The target is flavodoxin, a small electron-transfer protein, from the red alga Chondrus crispus.

Target sequence: KIGIFFSTSTGNTTEVADFIGKTLGAKADAPIDVDDVTDPQALKDYDLLFLGAPTWNTGADTERSGTSWDEFLYDKLPEVDMKDLPVAIFGLGDAEGYPDNFCDAIEEIHDCFAKQGAKPVGFSNPDDYDYEESKSVRDGKFLGLPLDMVNDQIPMEKRVAGWVEAVVSETGV

Starting sequence of the 65-residue minibinder: LEERIRRLLQQLIDGLGEDHHLTVVTRQFLDYYVEHAGSPDSNINPEDVRKHVKFLERMKARALQ

Predicted starting complex, target first:
Amino acid sequence: KIGIFFSTSTGNTTEVADFIGKTLGAKADAPIDVDDVTDPQALKDYDLLFLGAPTWNTGADTERSGTSWDEFLYDKLPEVDMKDLPVAIFGLGDAEGYPDNFCDAIEEIHDCFAKQGAKPVGFSNPDDYDYEESKSVRDGKFLGLPLDMVNDQIPMEKRVAGWVEAVVSETGV
Amino acid sequence: LEERIRRLLQQLIDGLGEDHHLTVVTRQFLDYYVEHAGSPDSNINPEDVRKHVKFLERMKARALQ
Repeated sequence: KIGIFFSTSTGNTTEVADFIGKTLGAKADAPIDVDDVTDPQALKDYDLLFLGAPTWNTGADTERSGTSWDEFLYDKLPEVDMKDLPVAIFGLGDAEGYPDNFCDAIEEIHDCFAKQGAKPVGFSNPDDYDYEESKSVRDGKFLGLPLDMVNDQIPMEKRVAGWVEAVVSETGV
Repeated sequence: LEERIRRLLQQLIDGLGEDHHLTVVTRQFLDYYVEHAGSPDSNINPEDVRKHVKFLERMKARALQ
């Protein structure tokens, strides 16, 4: 059973989350806005989580998404033991407008979930977009899947579908 | 919805200042909304925007208490 949890400001992250759910079909529950999660233990009902957020608070050390993930990561997530639960993270950014902080929210979500015992998966090629710097690049890998729907240089659906397939293969779910 | 975001931004400026991170994020969000809301190519979803504005209003209240 696959879970999809996201936050959004204008609907772009929702669109990606909905597409992931459509791609996974019966394997996934409908995507859930993290702001609607009242009991954080519900995240443990899944064998794999897809987690998605935009980055609005560029340059920040914490609370980088500027969305309800900011509350969830620090108010709710610490009470959940994620023991080896695979998590794959996607993030929306603007490579041209914010080239020095491209999709930085991915690293924050990665580190917060890993601190709770989760197993981050779904790392990607850091060179797919033309940006200057991202906190979400570690040891030559992006810590999830960055997406730029502002500048539309890479078609979202093909990129996301390929990534979802790779994550399912990586985890055996 | 634009007017609600503009009112929120003004309240953040008045209460927390122009350089506070909530003020900065809300100004960026308003600018994005104004630029894209009138475009037929835009993926702006009014329900998602409304939920996001409620989140920002909640964060403002926490920061001002």

The site consists of target loops around Ser9, Trp56 and Gly66, bordered by helices bearing acidic residues such as Asp35, Asp36 and Glu71. The binder faces it with its second and third helices and the loop between them. All structures and binding effects described here are computed predictions, and none has been measured. Each step applies a pair of mutations to the incumbent, the best binder so far, beginning with the starting design.

## Step 1: Positions 32 and 59

Tyr32→Gly + Met59→Ser is predicted to weaken binding. In the incumbent, Tyr32 packs against the target's Thr10 and Trp56 and hydrogen-bonds to its Asn12, while Met59 rests on target Glu71. The mutant cannot be placed reliably on the target. Both replacements remove packing surface, and glycine also tends to destabilize helices, so either could be responsible. The starting design stays.

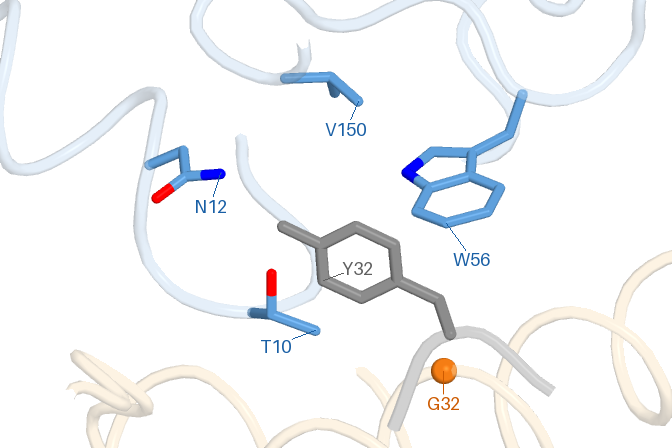
Tyr32→Gly, with the old side chain in gray, the new residue in orange, and target Thr10, Asn12, Trp56 and Val150 in blue. Each close-up shows one of several predicted models, with close polar atoms joined by dashes; only those that persist from model to model count as bonds in the text.

## Step 2: Positions 45 and 59

With Asn45→Ser + Met59→Lys, predicted binding is essentially unchanged. Loop residue 45 still hydrogen-bonds to the target's Thr10, backbone to backbone, an interaction that needs no particular side chain. Lys59 keeps the packing on target Glu71 and adds a salt bridge to Glu63, but this brings no net advantage and the pair is not adopted.

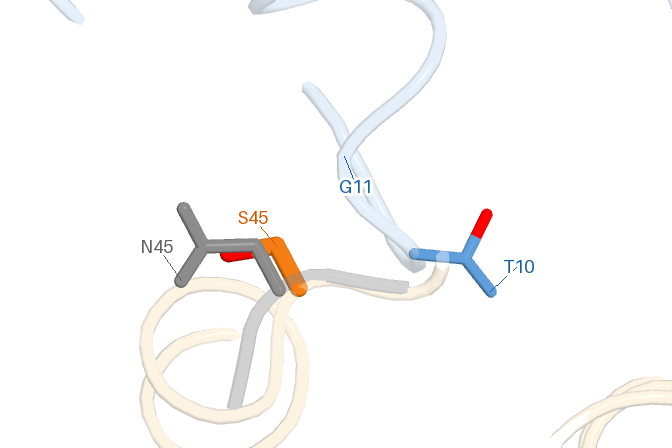
Asn45→Ser beside target Thr10 and Gly11.

## Step 3: Positions 43 and 51

Asn43→Lys + Lys51→Arg leaves the expected affinity about where it was. Binder residue 43 only grazes the target in either form. Lys51 already forms salt bridges with the target's Asp33 and Asp36, and arginine extends these to Asp35. Either positive side chain seems adequate for this acidic patch, and the incumbent is retained.

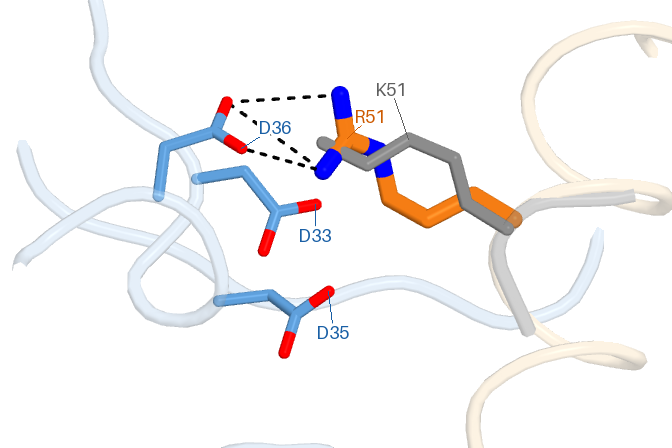
Lys51→Arg with target Asp33, Asp35 and Asp36.

## Step 4: Positions 25 and 52

After Val25→Thr + His52→Leu, the modelled interface deteriorates, and no dependable bound arrangement emerges. Val25 had packed against the target's Trp56 and Asn57, and His52 against its Ser9 and Thr67. Threonine brings a hydroxyl to a hydrophobic contact, while leucine offers no side-chain hydrogen bonding to polar neighbors. Either mismatch might explain the loss. Both mutations are discarded.

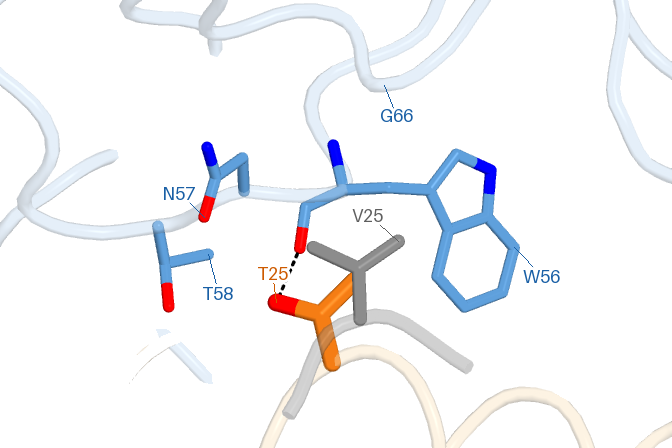
Val25→Thr near target Trp56, Asn57, Thr58 and Gly66.

## Step 5: Positions 44 and 58

The Ile44→Glu + Arg58→Ile variant is predicted to bind worse, and its position on the target is uncertain. Ile44 had only brushed target Thr10, but Arg58 had formed salt bridges with the target's Asp35 and Glu71. Losing that charge while adding a carboxylate near an acidic surface is a plausible cause. The incumbent stands.

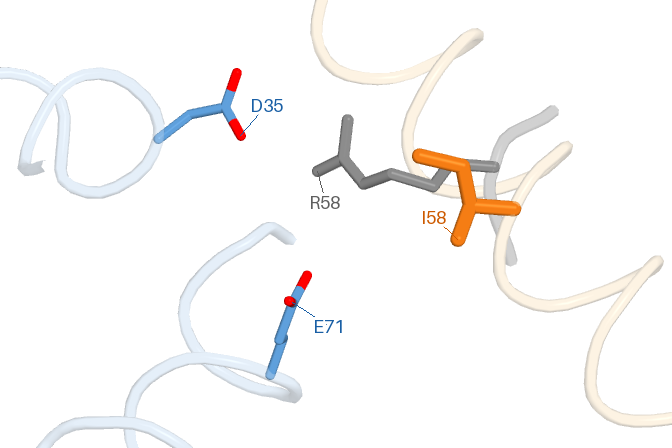
Arg58→Ile with target Asp35 and Glu71.

## Step 6: Positions 29 and 52

Phe29→Gln + His52→Asn is predicted to strengthen binding greatly. The old rings both packed against the target's Ser9, with Phe29 also touching Thr10 and His52 touching Thr67. The new amides stay against Ser9, and each hydrogen-bonds to the backbone of target Gly66. Gln29 also packs on target Trp56, and binder His21 gains a hydrogen bond to target Glu63.

A loop's exposed backbone offers polar groups that amides can satisfy, which probably explains the gain, although the two contributions cannot be separated. This variant becomes the incumbent.

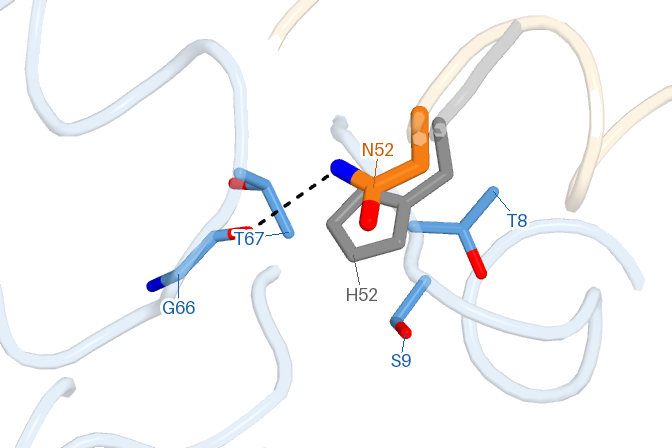
His52→Asn among target Thr8, Ser9, Gly66 and Thr67.

## Step 7: Positions 49 and 59

The modelled interface improves with Val49→Met + Met59→Arg. Methionine packs on the target's Thr10, as valine did. Arg59 replaces a faint contact with target Glu71 by a salt bridge to Glu63, and binder Phe55 now packs on that Glu71. The added charge suits the surface, but lysine made the same bridge in step 2 without net benefit, so the bridge may be only part of the explanation. Both mutations are carried forward.

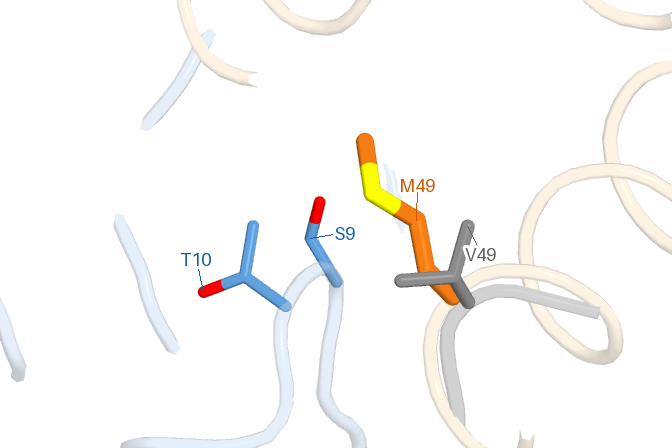
Val49→Met beside target Ser9 and Thr10.

## Step 8: Positions 52 and 55

Asn52→Phe + Phe55→Met is expected to reduce affinity sharply. Phe52 packs against the target's Gly66 but loses the hydrogen bond to its backbone, as does binder Gln29. Met55 touches only target Thr67, where the ring had also covered Ser68 and Glu71. Binder Arg59 gains a salt bridge to target Asp70, while binder Arg62 loses its bridge to target Asp75. Poorer hydrogen bonding and thinner packing probably both matter, and the pair is rejected.

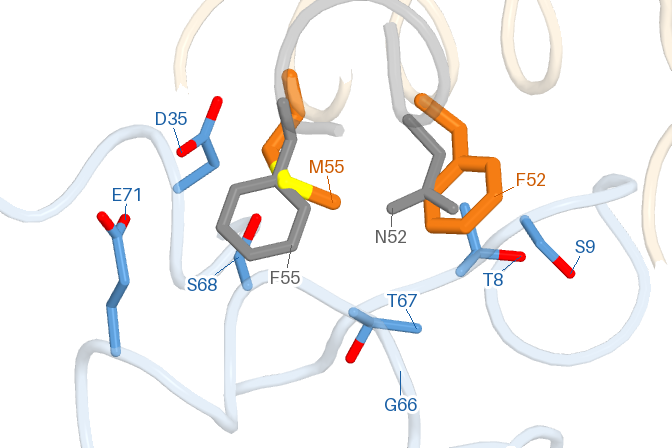
Asn52→Phe + Phe55→Met with target Ser9, Gly66, Thr67, Ser68 and Glu71.

## Step 9: Positions 32 and 49

Tyr32→Phe + Met49→Gln gives a design predicted to bind worse. Phe32 keeps the packing on the target's Thr10 and Trp56 and adds Val150, and Gln49 still meets Thr10. These local contacts do not explain the decline. Elsewhere, however, binder Gln29 loses its hydrogen bond to target Gly66 and binder Asn52 leaves target Thr67, suggesting a small shift in fit. Neither mutation is kept.

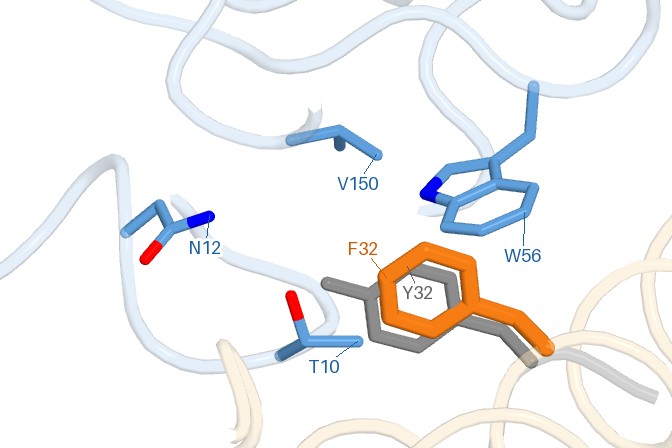
Tyr32→Phe with target Thr10, Asn12, Trp56 and Val150.

## Step 10: Positions 49 and 52

With Met49→Leu + Asn52→His, the modelled interface deteriorates markedly. Leu49 trades packing on the target's Thr10 for a backbone hydrogen bond to Ser9. His52 keeps the bond to target Gly66 and adds one to Ser9, yet binder Gln29 loses its own bond to Gly66. The bulkier ring may disturb the way residues 29 and 52 share this loop, though leucine could also contribute. The incumbent remains.

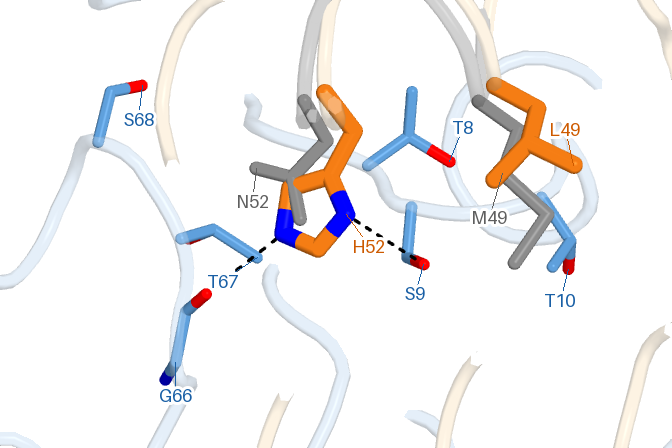
Met49→Leu + Asn52→His near target Ser9, Thr10, Gly66 and Thr67.

## Step 11: Positions 21 and 29

His21→Pro + Gln29→Phe is predicted to weaken binding severely. Pro21 gives up the hydrogen bond to the target's Glu63 and merely skims Asn57. Phe29 packs on target Ser9, losing glutamine's contact with Trp56 and its bond to Gly66, and binder Val25 also separates from that glycine. Neither new side chain can donate a hydrogen bond, a likely reason for the decline. The pair is dropped.

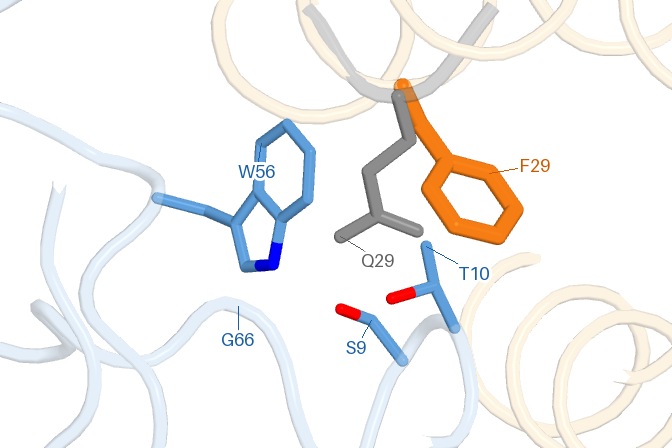
Gln29→Phe among target Ser9, Thr10, Trp56 and Gly66.

## Step 12: Positions 21 and 39

His21→Lys + Ser39→Gln is expected to enhance affinity. Where histidine hydrogen-bonded to the target's Glu63, lysine packs along that residue and bonds to Thr62. Its reach and positive charge plausibly suit this acidic edge. Binder residue 39 makes no persistent target contact in either form, so lysine is the likelier contributor, although an indirect effect of Gln39 is possible. Both enter the incumbent.

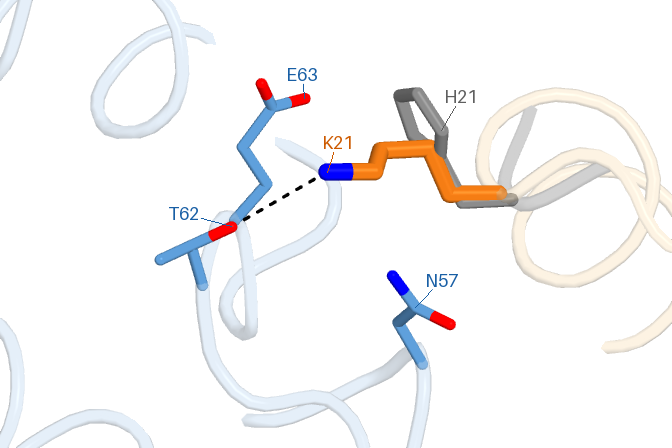
His21→Lys with target Asn57, Thr62 and Glu63.

## Step 13: Positions 28 and 58

The Gln28→Glu + Arg58→Lys variant is predicted to bind much worse, with no trustworthy placement on the target. Gln28 had packed on the target's Trp56 and hydrogen-bonded to the backbone of Asn57. Glutamate lacks the amide's donor group and adds negative charge. Lys58 stays positive but may not span target Asp35 and Glu71 as arginine's broad guanidinium group does. The incumbent is unchanged.

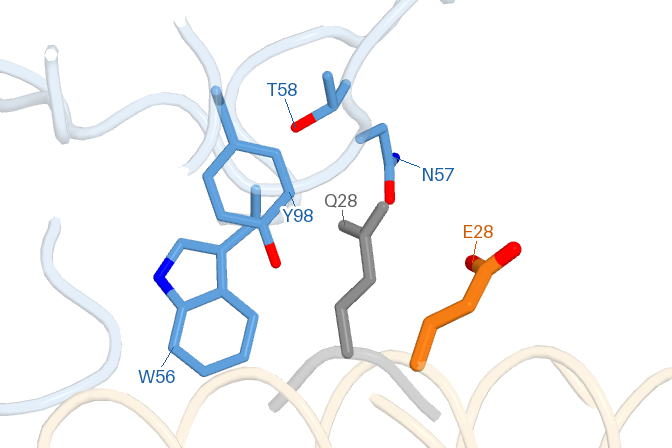
Gln28→Glu near target Trp56, Asn57, Thr58 and Tyr98.

## Step 14: Positions 25 and 29

A large loss of affinity is expected from Val25→Leu + Gln29→Ile. Leu25 keeps valine's contacts with the target's Trp56, Asn57 and Gly66. Ile29 still packs on Trp56 but loses the hydrogen bonds to target Ser9 and Gly66. Binder residues Lys21, Gln28 and Met49 also lose hydrogen bonds, although Asn52 gains one. Hydrophobic packing apparently cannot replace this polar network, and the variant is set aside.

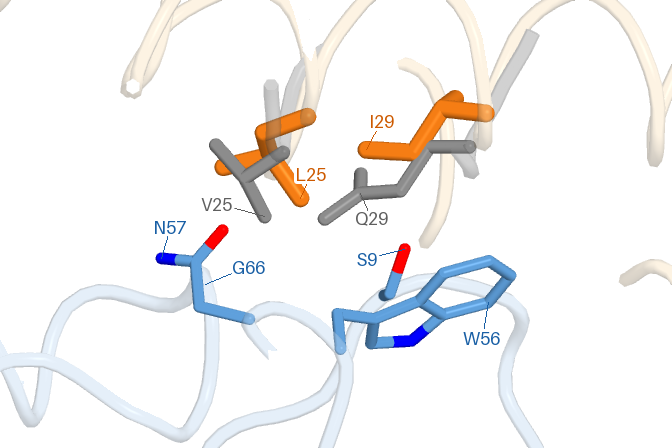
Val25→Leu + Gln29→Ile with target Ser9, Trp56, Asn57 and Gly66.

## Step 15: Positions 49 and 52

Met49→Leu + Asn52→Gln is predicted to weaken binding. Gln52 reproduces asparagine's contacts, including the bond to target Gly66. Leu49 makes only glancing contact with the target's Ser9 and Thr10, where methionine had packed and formed a backbone hydrogen bond to Ser9. Binder Gln28 also loses its bond to target Asn57. Branched leucine may fit less well than flexible methionine, or the longer amide may shift the helix. Neither is retained.

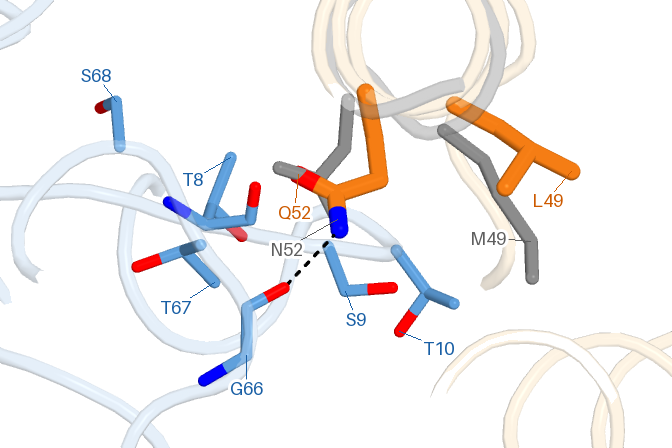
Met49→Leu + Asn52→Gln beside target Ser9, Thr10, Gly66 and Thr67.

## Step 16: Positions 25 and 32

The modelled interface deteriorates drastically with Val25→Ile + Tyr32→Pro, leaving no credible bound structure. Both original residues packed on the target's Trp56. Proline removes the aromatic ring and cannot donate a helical backbone hydrogen bond, making it the stronger suspect, though the larger isoleucine may also crowd the site. The incumbent holds.

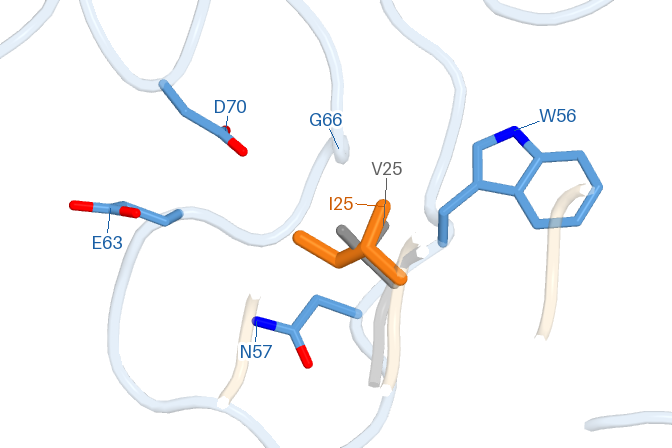
Val25→Ile near target Trp56, Asn57, Glu63, Gly66 and Asp70.

## Step 17: Positions 28 and 46

Gln28→Asn + Pro46→Glu yields a variant predicted to bind better. The shorter amide moves its hydrogen bond from the backbone of target Asn57 to that of Trp56, keeps packing on the tryptophan, and adds contact with target Tyr98. Binder residue 46 has no lasting target contact before or after, though it could affect the start of the third helix. A closer fit at position 28 is the more direct inference. This becomes the incumbent.

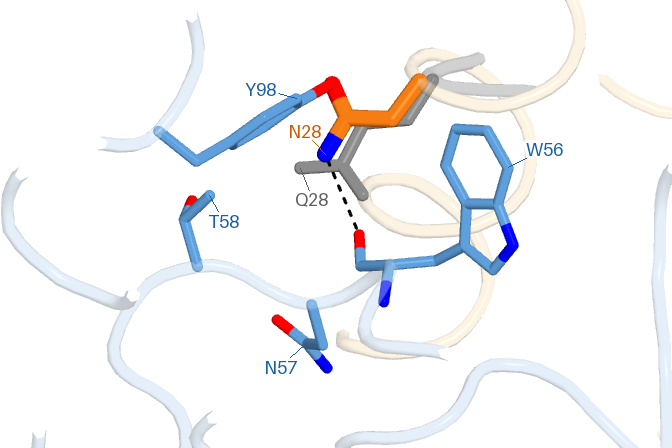
Gln28→Asn with target Trp56, Asn57, Thr58 and Tyr98.

## Step 18: Positions 29 and 59

Gln29→Phe + Arg59→Met is expected to reduce affinity substantially. Phe29 keeps the packing on the target's Ser9 and Trp56 but forfeits the hydrogen bonds to Ser9 and Gly66. Met59 loses the salt bridge to target Glu63 and scarcely reaches Glu71. Restoring these starting residues removes polar interactions from both helices, which probably accounts for the loss. The reversions are rejected.

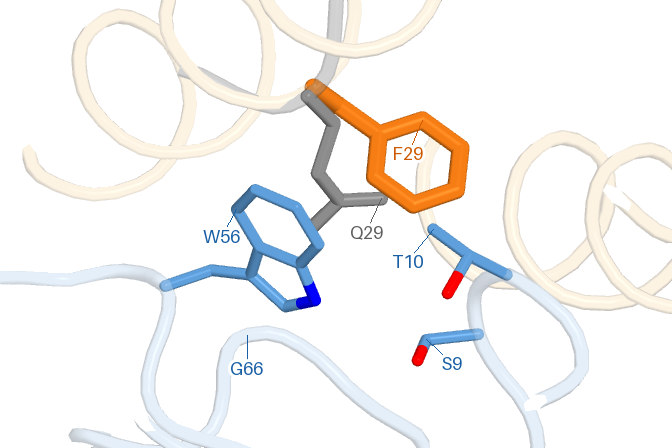
Gln29→Phe beside target Ser9, Thr10, Trp56 and Gly66.

## Step 19: Positions 21 and 32

With Lys21→Leu + Tyr32→Met, the design is predicted to bind far worse. Leu21 still lies against the target's Glu63 but has neither the charge nor the hydrogen bond to Thr62. Met32 keeps contact with target Trp56 and loses Thr10, suggesting that a flexible chain covers this gap less well than a ring. The incumbent is kept.

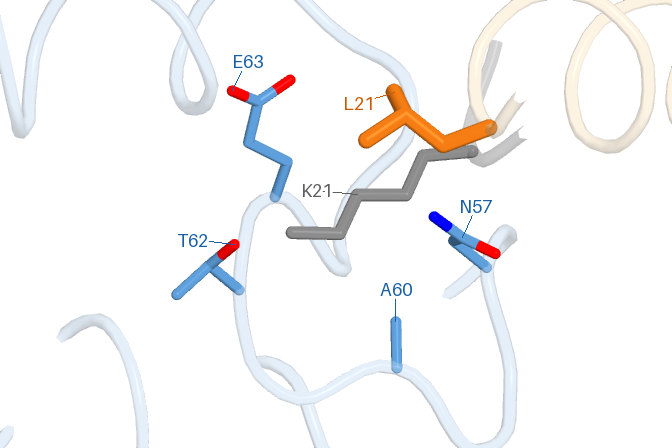
Lys21→Leu with target Asn57, Ala60, Thr62 and Glu63.

## What the predictions favor

The best design is that of step 17, which combines the mutations of steps 6, 7, 12 and 17. It has a confidently modelled interface and is predicted to bind far better than the starting design.

Final sequence: LEERIRRLLQQLIDGLGEDHKLTVVTRNQLDYYVEHAGQPDSNINEEDMRKNVKFLERRKARALQ

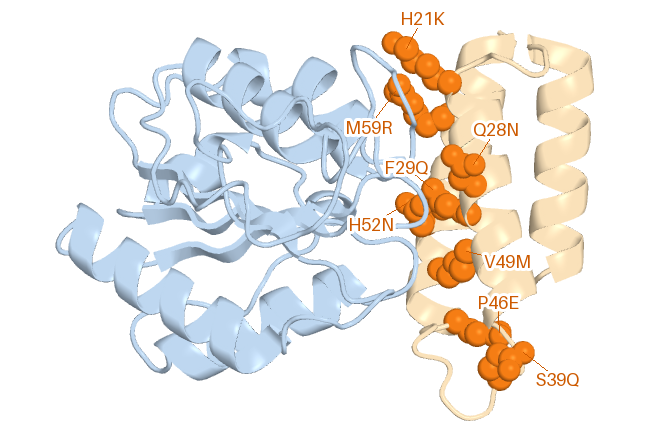
The final complex, with the target in pale blue, the binder in pale orange, and side chains that differ from the start as orange spheres.

At the center of the site, the predictions favor amides that hydrogen-bond to the target's loop backbones: binder Gln29 and Asn52 to Gly66, and binder Asn28 to Trp56. Size appears to matter, since variants with histidine or glutamine in place of Asn52 keep its bond yet fare worse.

Around these, the favored packing comes from binder Val25 and Tyr32 on target Trp56, Met49 on target Ser9 and Thr10, and Phe55 on target Thr67, Ser68 and Glu71. Binder Asn45 and Asp48, present from the start, hydrogen-bond to the target's Thr10 and Thr14, respectively.

The acidic border favors positive side chains. Binder Lys21 lies by target Glu63, lysine or arginine at 51 meets target Asp33 and Asp36, and arginines at 58, 59 and 62 together engage target Asp35, Glu63, Glu71 and Asp75.

The predictions argue against hydrophobic residues at binder positions 21, 29 and 52, glutamate at 28, proline or glycine at helical contacts, and replacing Val25, Tyr32, Met49 or Arg58. Because every mutation was tested with a partner, each single-position preference remains an inference.